User: The target is a toxin co-regulated pilus biosynthesis Q family protein from Betaproteobacteria, possibly just one domain of it. Where does this antibody Fv sit on it?

Target: MLQLVPGKGRISAALRDYAKANGWELAWEMERDFPIDYPATFSGTFLEVMEQVAKSLQNTDTPIRIKVYEANKVIRVIHATR

Starting Fv: VH: EVQLVQSGAEVKKPGESLKISCKGSGYDFTGYWIGWVRQMPGEGLEWLGIIFPDDSDTKYSPSFQGQVTISVDKSINTAYLHWSSLKASDTAMYFCARDLSLPGLEYEDSIYFGPWGQGTLVTVSS VL: EIQMTQSPSTLSASVGDRVTITCRASQSISNFLAWYQQKPGKAPKLLIYKASTLQSGVPSRFSASGSGTEFTLTISGLQPDDFATYYCQQHNSSLLAFGQGTKVEIK

Predicted starting complex, target first:
Amino acid sequence: MLQLVPGKGRISAALRDYAKANGWELAWEMERDFPIDYPATFSGTFLEVMEQVAKSLQNTDTPIRIKVYEANKVIRVIHATR
Amino acid sequence: EVQLVQSGAEVKKPGESLKISCKGSGYDFTGYWIGWVRQMPGEGLEWLGIIFPDDSDTKYSPSFQGQVTISVDKSINTAYLHWSSLKASDTAMYFCARDLSLPGLEYEDSIYFGPWGQGTLVTVSS
Amino acid sequence: EIQMTQSPSTLSASVGDRVTITCRASQSISNFLAWYQQKPGKAPKLLIYKASTLQSGVPSRFSASGSGTEFTLTISGLQPDDFATYYCQQHNSSLLAFGQGTKVEIK
């Protein structure tokens, strides 16, 4: 479960901490980051939570794509092109 | 229902071009890998390559690099396998298949093929 | 390049038999292995992914195990519908490979 709390830092830091807590390494490869400005709760497996986060951002000015390397438990967060 | 519907059987001569298609329906077409798999008569399965429609990220088997082109048209939810010049050795059944992953996650490893198309028989003879 | 080798290439069995098919990888692939069933003239059908997870709708007589380099598919109580060719498949890098197949025939 990932909880986003308004005023508690930036999305990249929240996702990186959540990934680390689940045994994953997250590389934030976007040049932009943004503050957490509304509450959200995401539930499920680690990767199900990552899908929900990506979906929550798809209609913003900073949509993300998540590349997954299951063998080494690495994810890369990049700017979505579509 | 998730469906992958392939174009019909083809009979061609060596040197001709060909593009066969795989149309996806019942799911978000752009959020899953589509792969192409060849099966020569009486033989096993051979992976040709995969494409992620959202960004057209394409990976080819080294055995087939430069021999075929994989592409998509997102506006009609269709993937393609294209030969610029067919050879008699291209005679085979060709399948498309979609990965099993979560939508919108681009897996760089651990791809498994859940839904499959019905196959397209390509016969190349003089 | 990770090569996948299946054994046996062909096996003959009777309805009700327990059959086991082995797939060996040339390098460790952790648990990133799938099993497929294919009947003549038909598309392959996914049976098992992540080495041991049964795909929805697949009968429970199918099971699988393994990790690293050695993997098995087991059919307990073979049925007429199970006479087919079985393929393993790995993908733990940008390269994807199938085993050469195991044909299960009526004895």

Advisor: The site spans a target helix carrying L47, E48, E51 and K55, the strand from R65 to Y69, and loop residues including E70 and A71. CDR-H3 supplies most contacts, with VH E106 and E108 pairing backbone to backbone with the strand. Numbering is sequential along each chain, not an antibody scheme. All structures and outcomes here are computed, with no experiment behind them. Each candidate is compared with the parent, the best design so far.

User: What does VH S101→G do?

Advisor: It scores above the parent and is carried forward. Neither residue keeps a steady contact with the target, so contacts don't explain the gain. Glycine allows more backbone angles, which may help CDR-H3 settle.

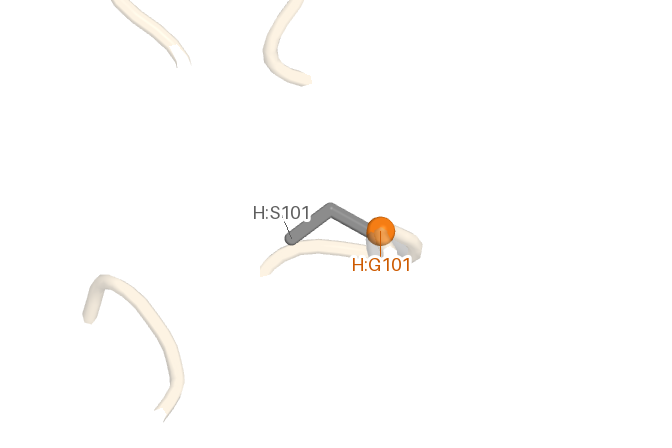
VH S101→G, with the old side chain gray and the new residue orange; target residues, blue in these close-ups, are too distant to appear. These views use one predicted model apiece and draw its polar contacts as dashes; the text goes by what most predictions agree on, which may be fewer bonds.

User: And reversing a charge with VH E106→K?

Advisor: The candidate scores about level, so the parent stays. The salt bridge to target K67 goes, but lysine lies against R65 and K67 and keeps the backbone hydrogen bonds to I66 and V68. That suggests the charge is dispensable here.

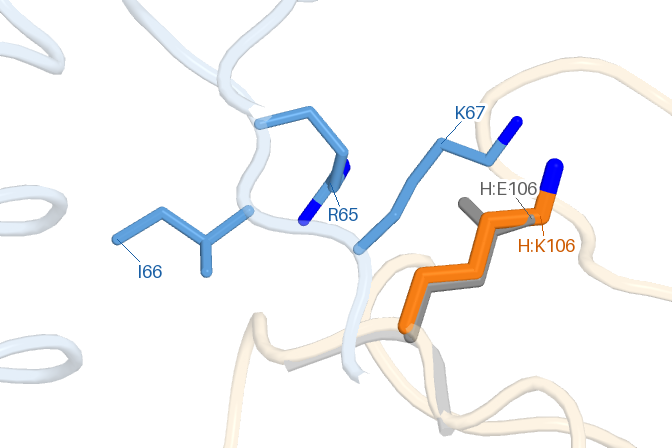
VH E106→K with target R65, I66 and K67.

User: What about VL S30→N?

Advisor: It makes no real difference and is not kept. Serine in this CDR-L1 position has no lasting target contact, and the larger asparagine only grazes target A71.

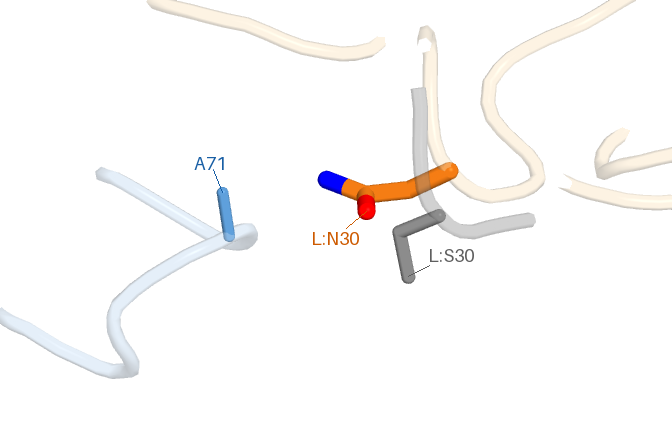
VL S30→N near target A71.

User: How does VH D54→S fare?

Advisor: It roughly ties the parent, which stays. This CDR-H2 aspartate makes a salt bridge to target R65 and a backbone hydrogen bond to R82, and serine loses both. VH E108 gains a salt bridge to target K67, which may compensate.

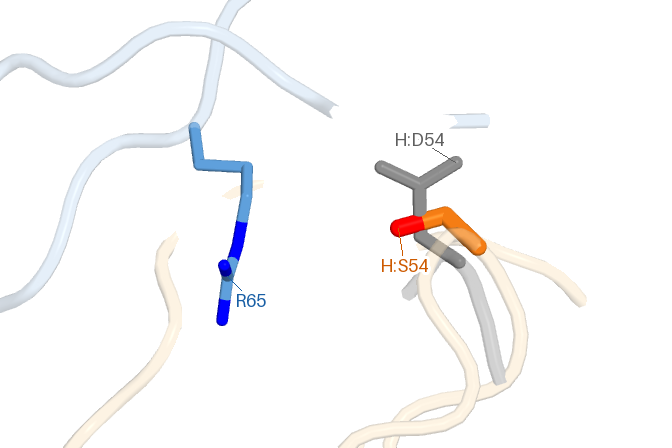
VH D54→S with target R65.

User: What happens with VH L102→W?

Advisor: It scores far below the parent and is dropped. Leucine rests against L47, E48 and E51 on the target helix. Tryptophan still meets the glutamates but loses L47, so the bulky ring probably cannot reproduce that close hydrophobic fit.

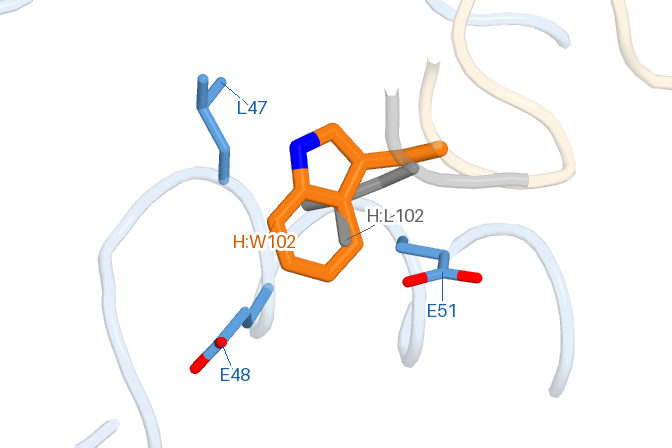
VH L102→W with target L47, E48 and E51.

User: And tryptophan elsewhere in the loop, VH E108→W?

Advisor: This scores below the parent, so glutamate stays. The backbone bond to target V68 and the contact with Y69 survive, but contact with K67 is lost. A flexible acid likely suits that lysine better than a rigid ring does.

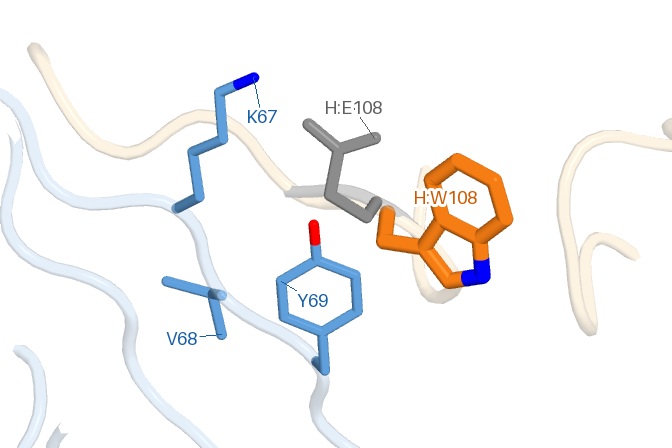
VH E108→W with target K67, V68 and Y69.

User: What comes of VH D109→G?

Advisor: The candidate lands far below the parent and is discarded. Aspartate sits against target Y69 and E70 and hydrogen-bonds to the backbone of E70 and A71. With glycine, the prediction finds no reliable placement for the antibody, suggesting that this side chain anchors the loop.

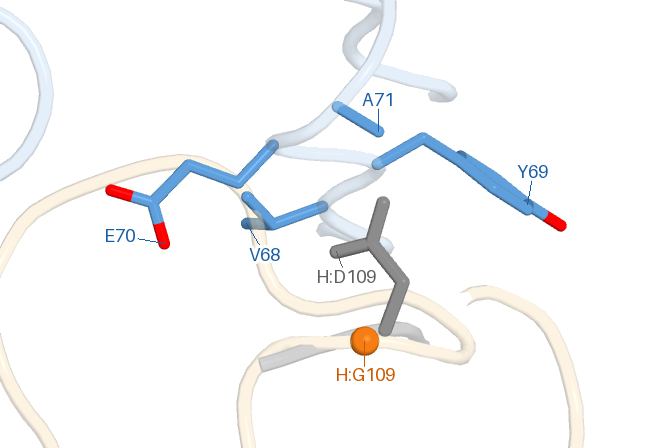
VH D109→G, overlaid on the parent's pose, with target V68, Y69, E70 and A71.

User: How about VH P103→E?

Advisor: It scores above the parent and takes its place. Proline touches only target E51. Glutamate keeps that contact, forms a salt bridge with K55 and adds a backbone hydrogen bond to E51. Proline has no backbone NH to donate, so both the freed amide and the charge may help. VH D54 also gains hydrogen bonds to target T81, while VH E106 loses its bridge to K67.

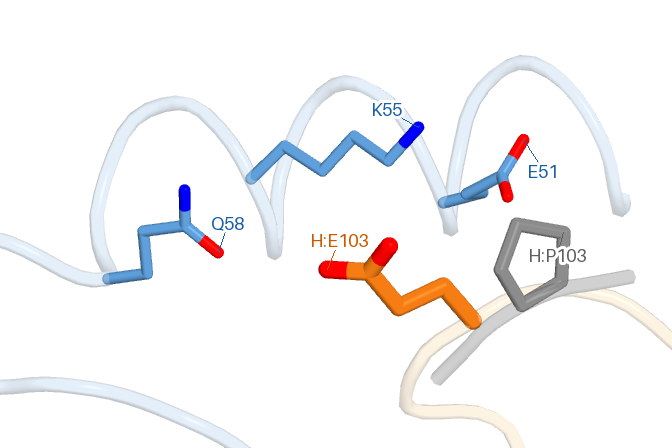
VH P103→E with target E51, K55 and Q58.

User: What does VL L95→P do?

Advisor: The score is essentially unchanged, and the parent stays. This CDR-L3 position makes no sustained target contact with either residue.

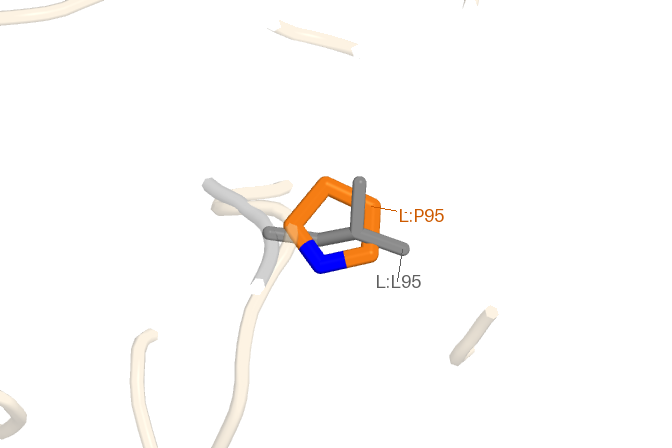
VL L95→P, with no target residue near enough to draw.

User: And VH L102→P?

Advisor: It falls far below the parent and is set aside. The pose shifts: proline leaves target L47, E48 and E51 for Q58, P63, I64 and R65, and VH D54 loses its salt bridge to R65. As with tryptophan, losing leucine's fit against the helix is a likely cause, and proline also constrains the backbone.

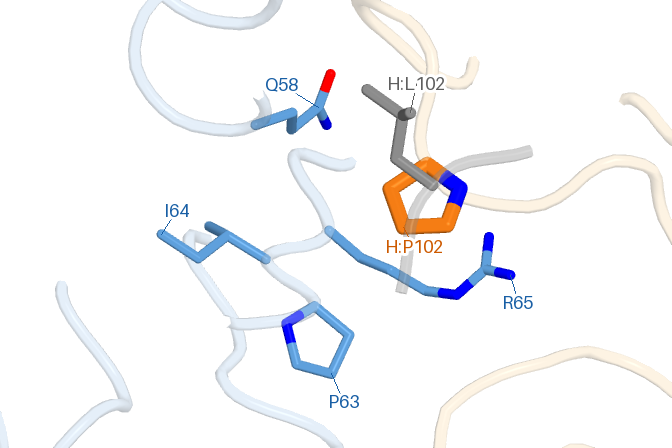
VH L102→P, with the old binder overlaid on the new pose, beside target Q58, P63, I64 and R65.

User: Where does VH E106→D land?

Advisor: Far below the parent, so it is not kept. Aspartate retains the salt bridge to target R65 and the backbone bonds to I66 and V68, and although VH D55 loses touch with R65, the contacts don't account for such a drop. Since lysine is tolerated on the earlier parent, length may matter more than charge. Aspartate is also generally less suited to strands than either longer residue.

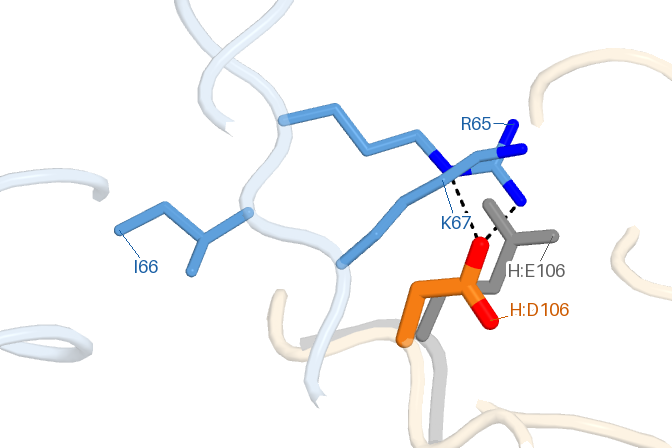
VH E106→D with target R65, I66 and K67.

User: What about VH T30→F?

Advisor: It scores on a par with the parent, which stays. Threonine in CDR-H1 just brushes target R82, while phenylalanine lies against it. Extra contact at this edge seems to add little.

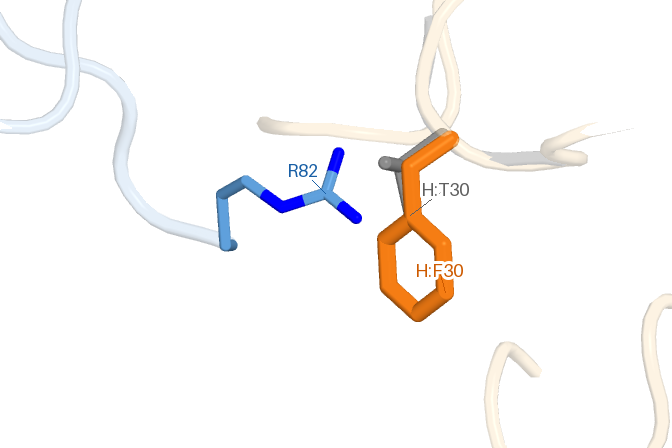
VH T30→F with target R82.

User: How does VH D57→Y do?

Advisor: Its score is below the parent's, and it is dropped. This CDR-H2 aspartate only skims target K67, and tyrosine makes no steady contact. VH D54 also loses a hydrogen bond to target T81. Removing an acid near the basic strand may contribute to the decline.

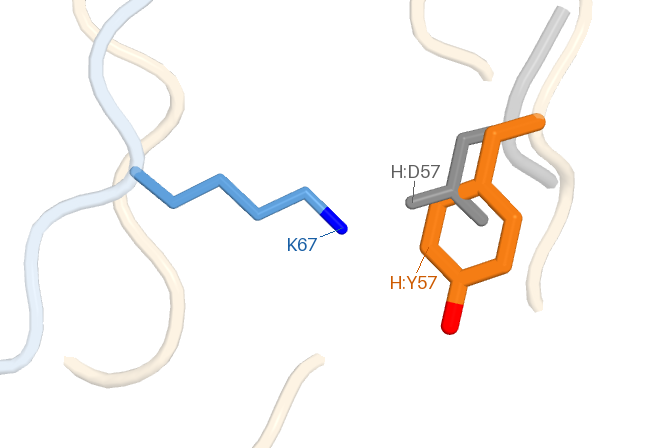
VH D57→Y with target K67.

User: What does VH L102→W do now that the parent has VH E103?

Advisor: Again it scores far below, and leucine stays. This time no trustworthy pose emerges to replace leucine's seat on target L47, E48 and E51. The neighboring glutamate does not rescue the larger ring.

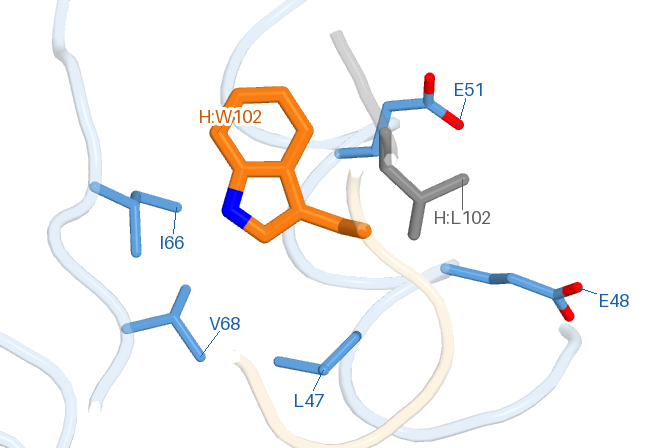
VH L102→W, overlaid on the parent's pose, with target L47, E48, E51, I66 and V68.

User: And VL K50→R?

Advisor: The two score alike, so the change is not kept. Either base in this CDR-L2 position forms a salt bridge with target E70, and they appear interchangeable.

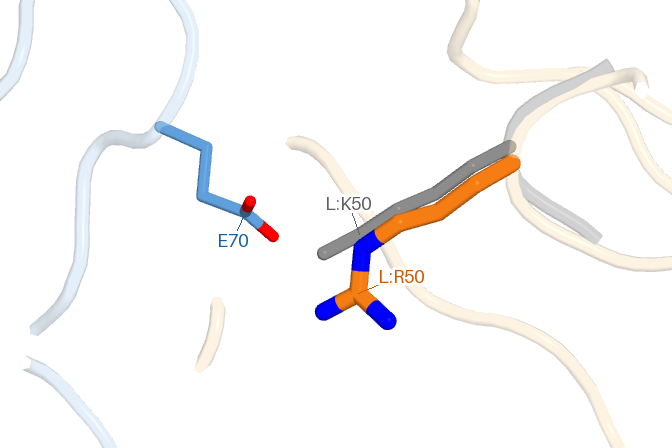
VL K50→R with target E70.

User: What about VH D57→E?

Advisor: It comes out about even, and the parent stays. The longer glutamate turns a glancing contact with target K67 into salt bridges with both R65 and K67, yet brings no gain. Together with tyrosine's result, this suggests that an acid suits the position but extra bridges add little.

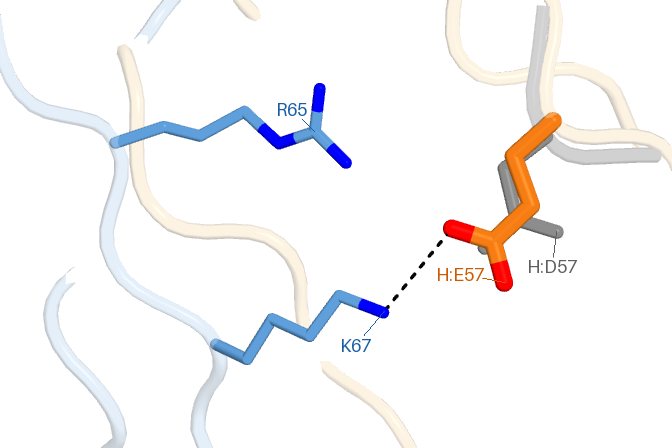
VH D57→E with target R65 and K67.

User: Which design is best overall?

Advisor: The one carrying VH S101→G and VH P103→E. It scores far above the start, and its predicted interface is confident.

Final Fv: VH: EVQLVQSGAEVKKPGESLKISCKGSGYDFTGYWIGWVRQMPGEGLEWLGIIFPDDSDTKYSPSFQGQVTISVDKSINTAYLHWSSLKASDTAMYFCARDLGLEGLEYEDSIYFGPWGQGTLVTVSS VL: EIQMTQSPSTLSASVGDRVTITCRASQSISNFLAWYQQKPGKAPKLLIYKASTLQSGVPSRFSASGSGTEFTLTISGLQPDDFATYYCQQHNSSLLAFGQGTKVEIK

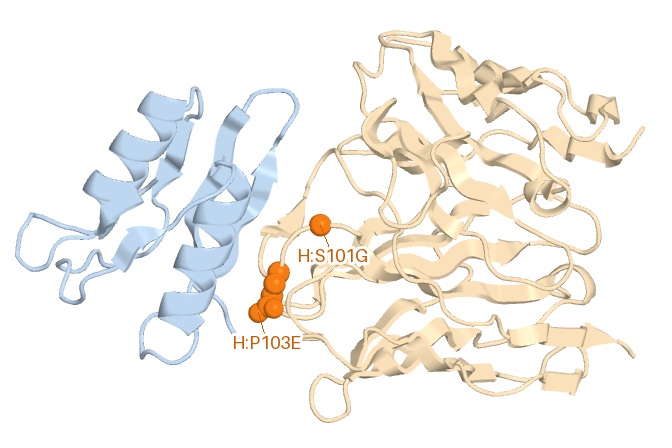
The whole final complex, with the target pale blue, the binder pale orange and the changed side chains as orange spheres.

User: So what does this target want from a binder?

Advisor: The predictions favor a CDR-H3 that pairs with the target strand at I66 and V68 while covering the adjacent helix. On the helix side, they favor glycine at VH 101, leucine at VH 102 against target L47, and glutamate at VH 103 reaching K55. VH L105 also bridges helix and strand, though no change tests it.

Along the strand, they favor a long side chain at VH 106, glutamate at VH 108, and aspartate at VH 109 to hold the backbone of target E70 and A71. Around this core, an acid suits VH 57, and either lysine or arginine at VL 50 complements target E70.

The changes to avoid are tryptophan or proline at VH 102, aspartate at VH 106, glycine at VH 109 and, less severely, tryptophan at VH 108 or tyrosine at VH 57. Added contacts at the rim bring no clear predicted benefit.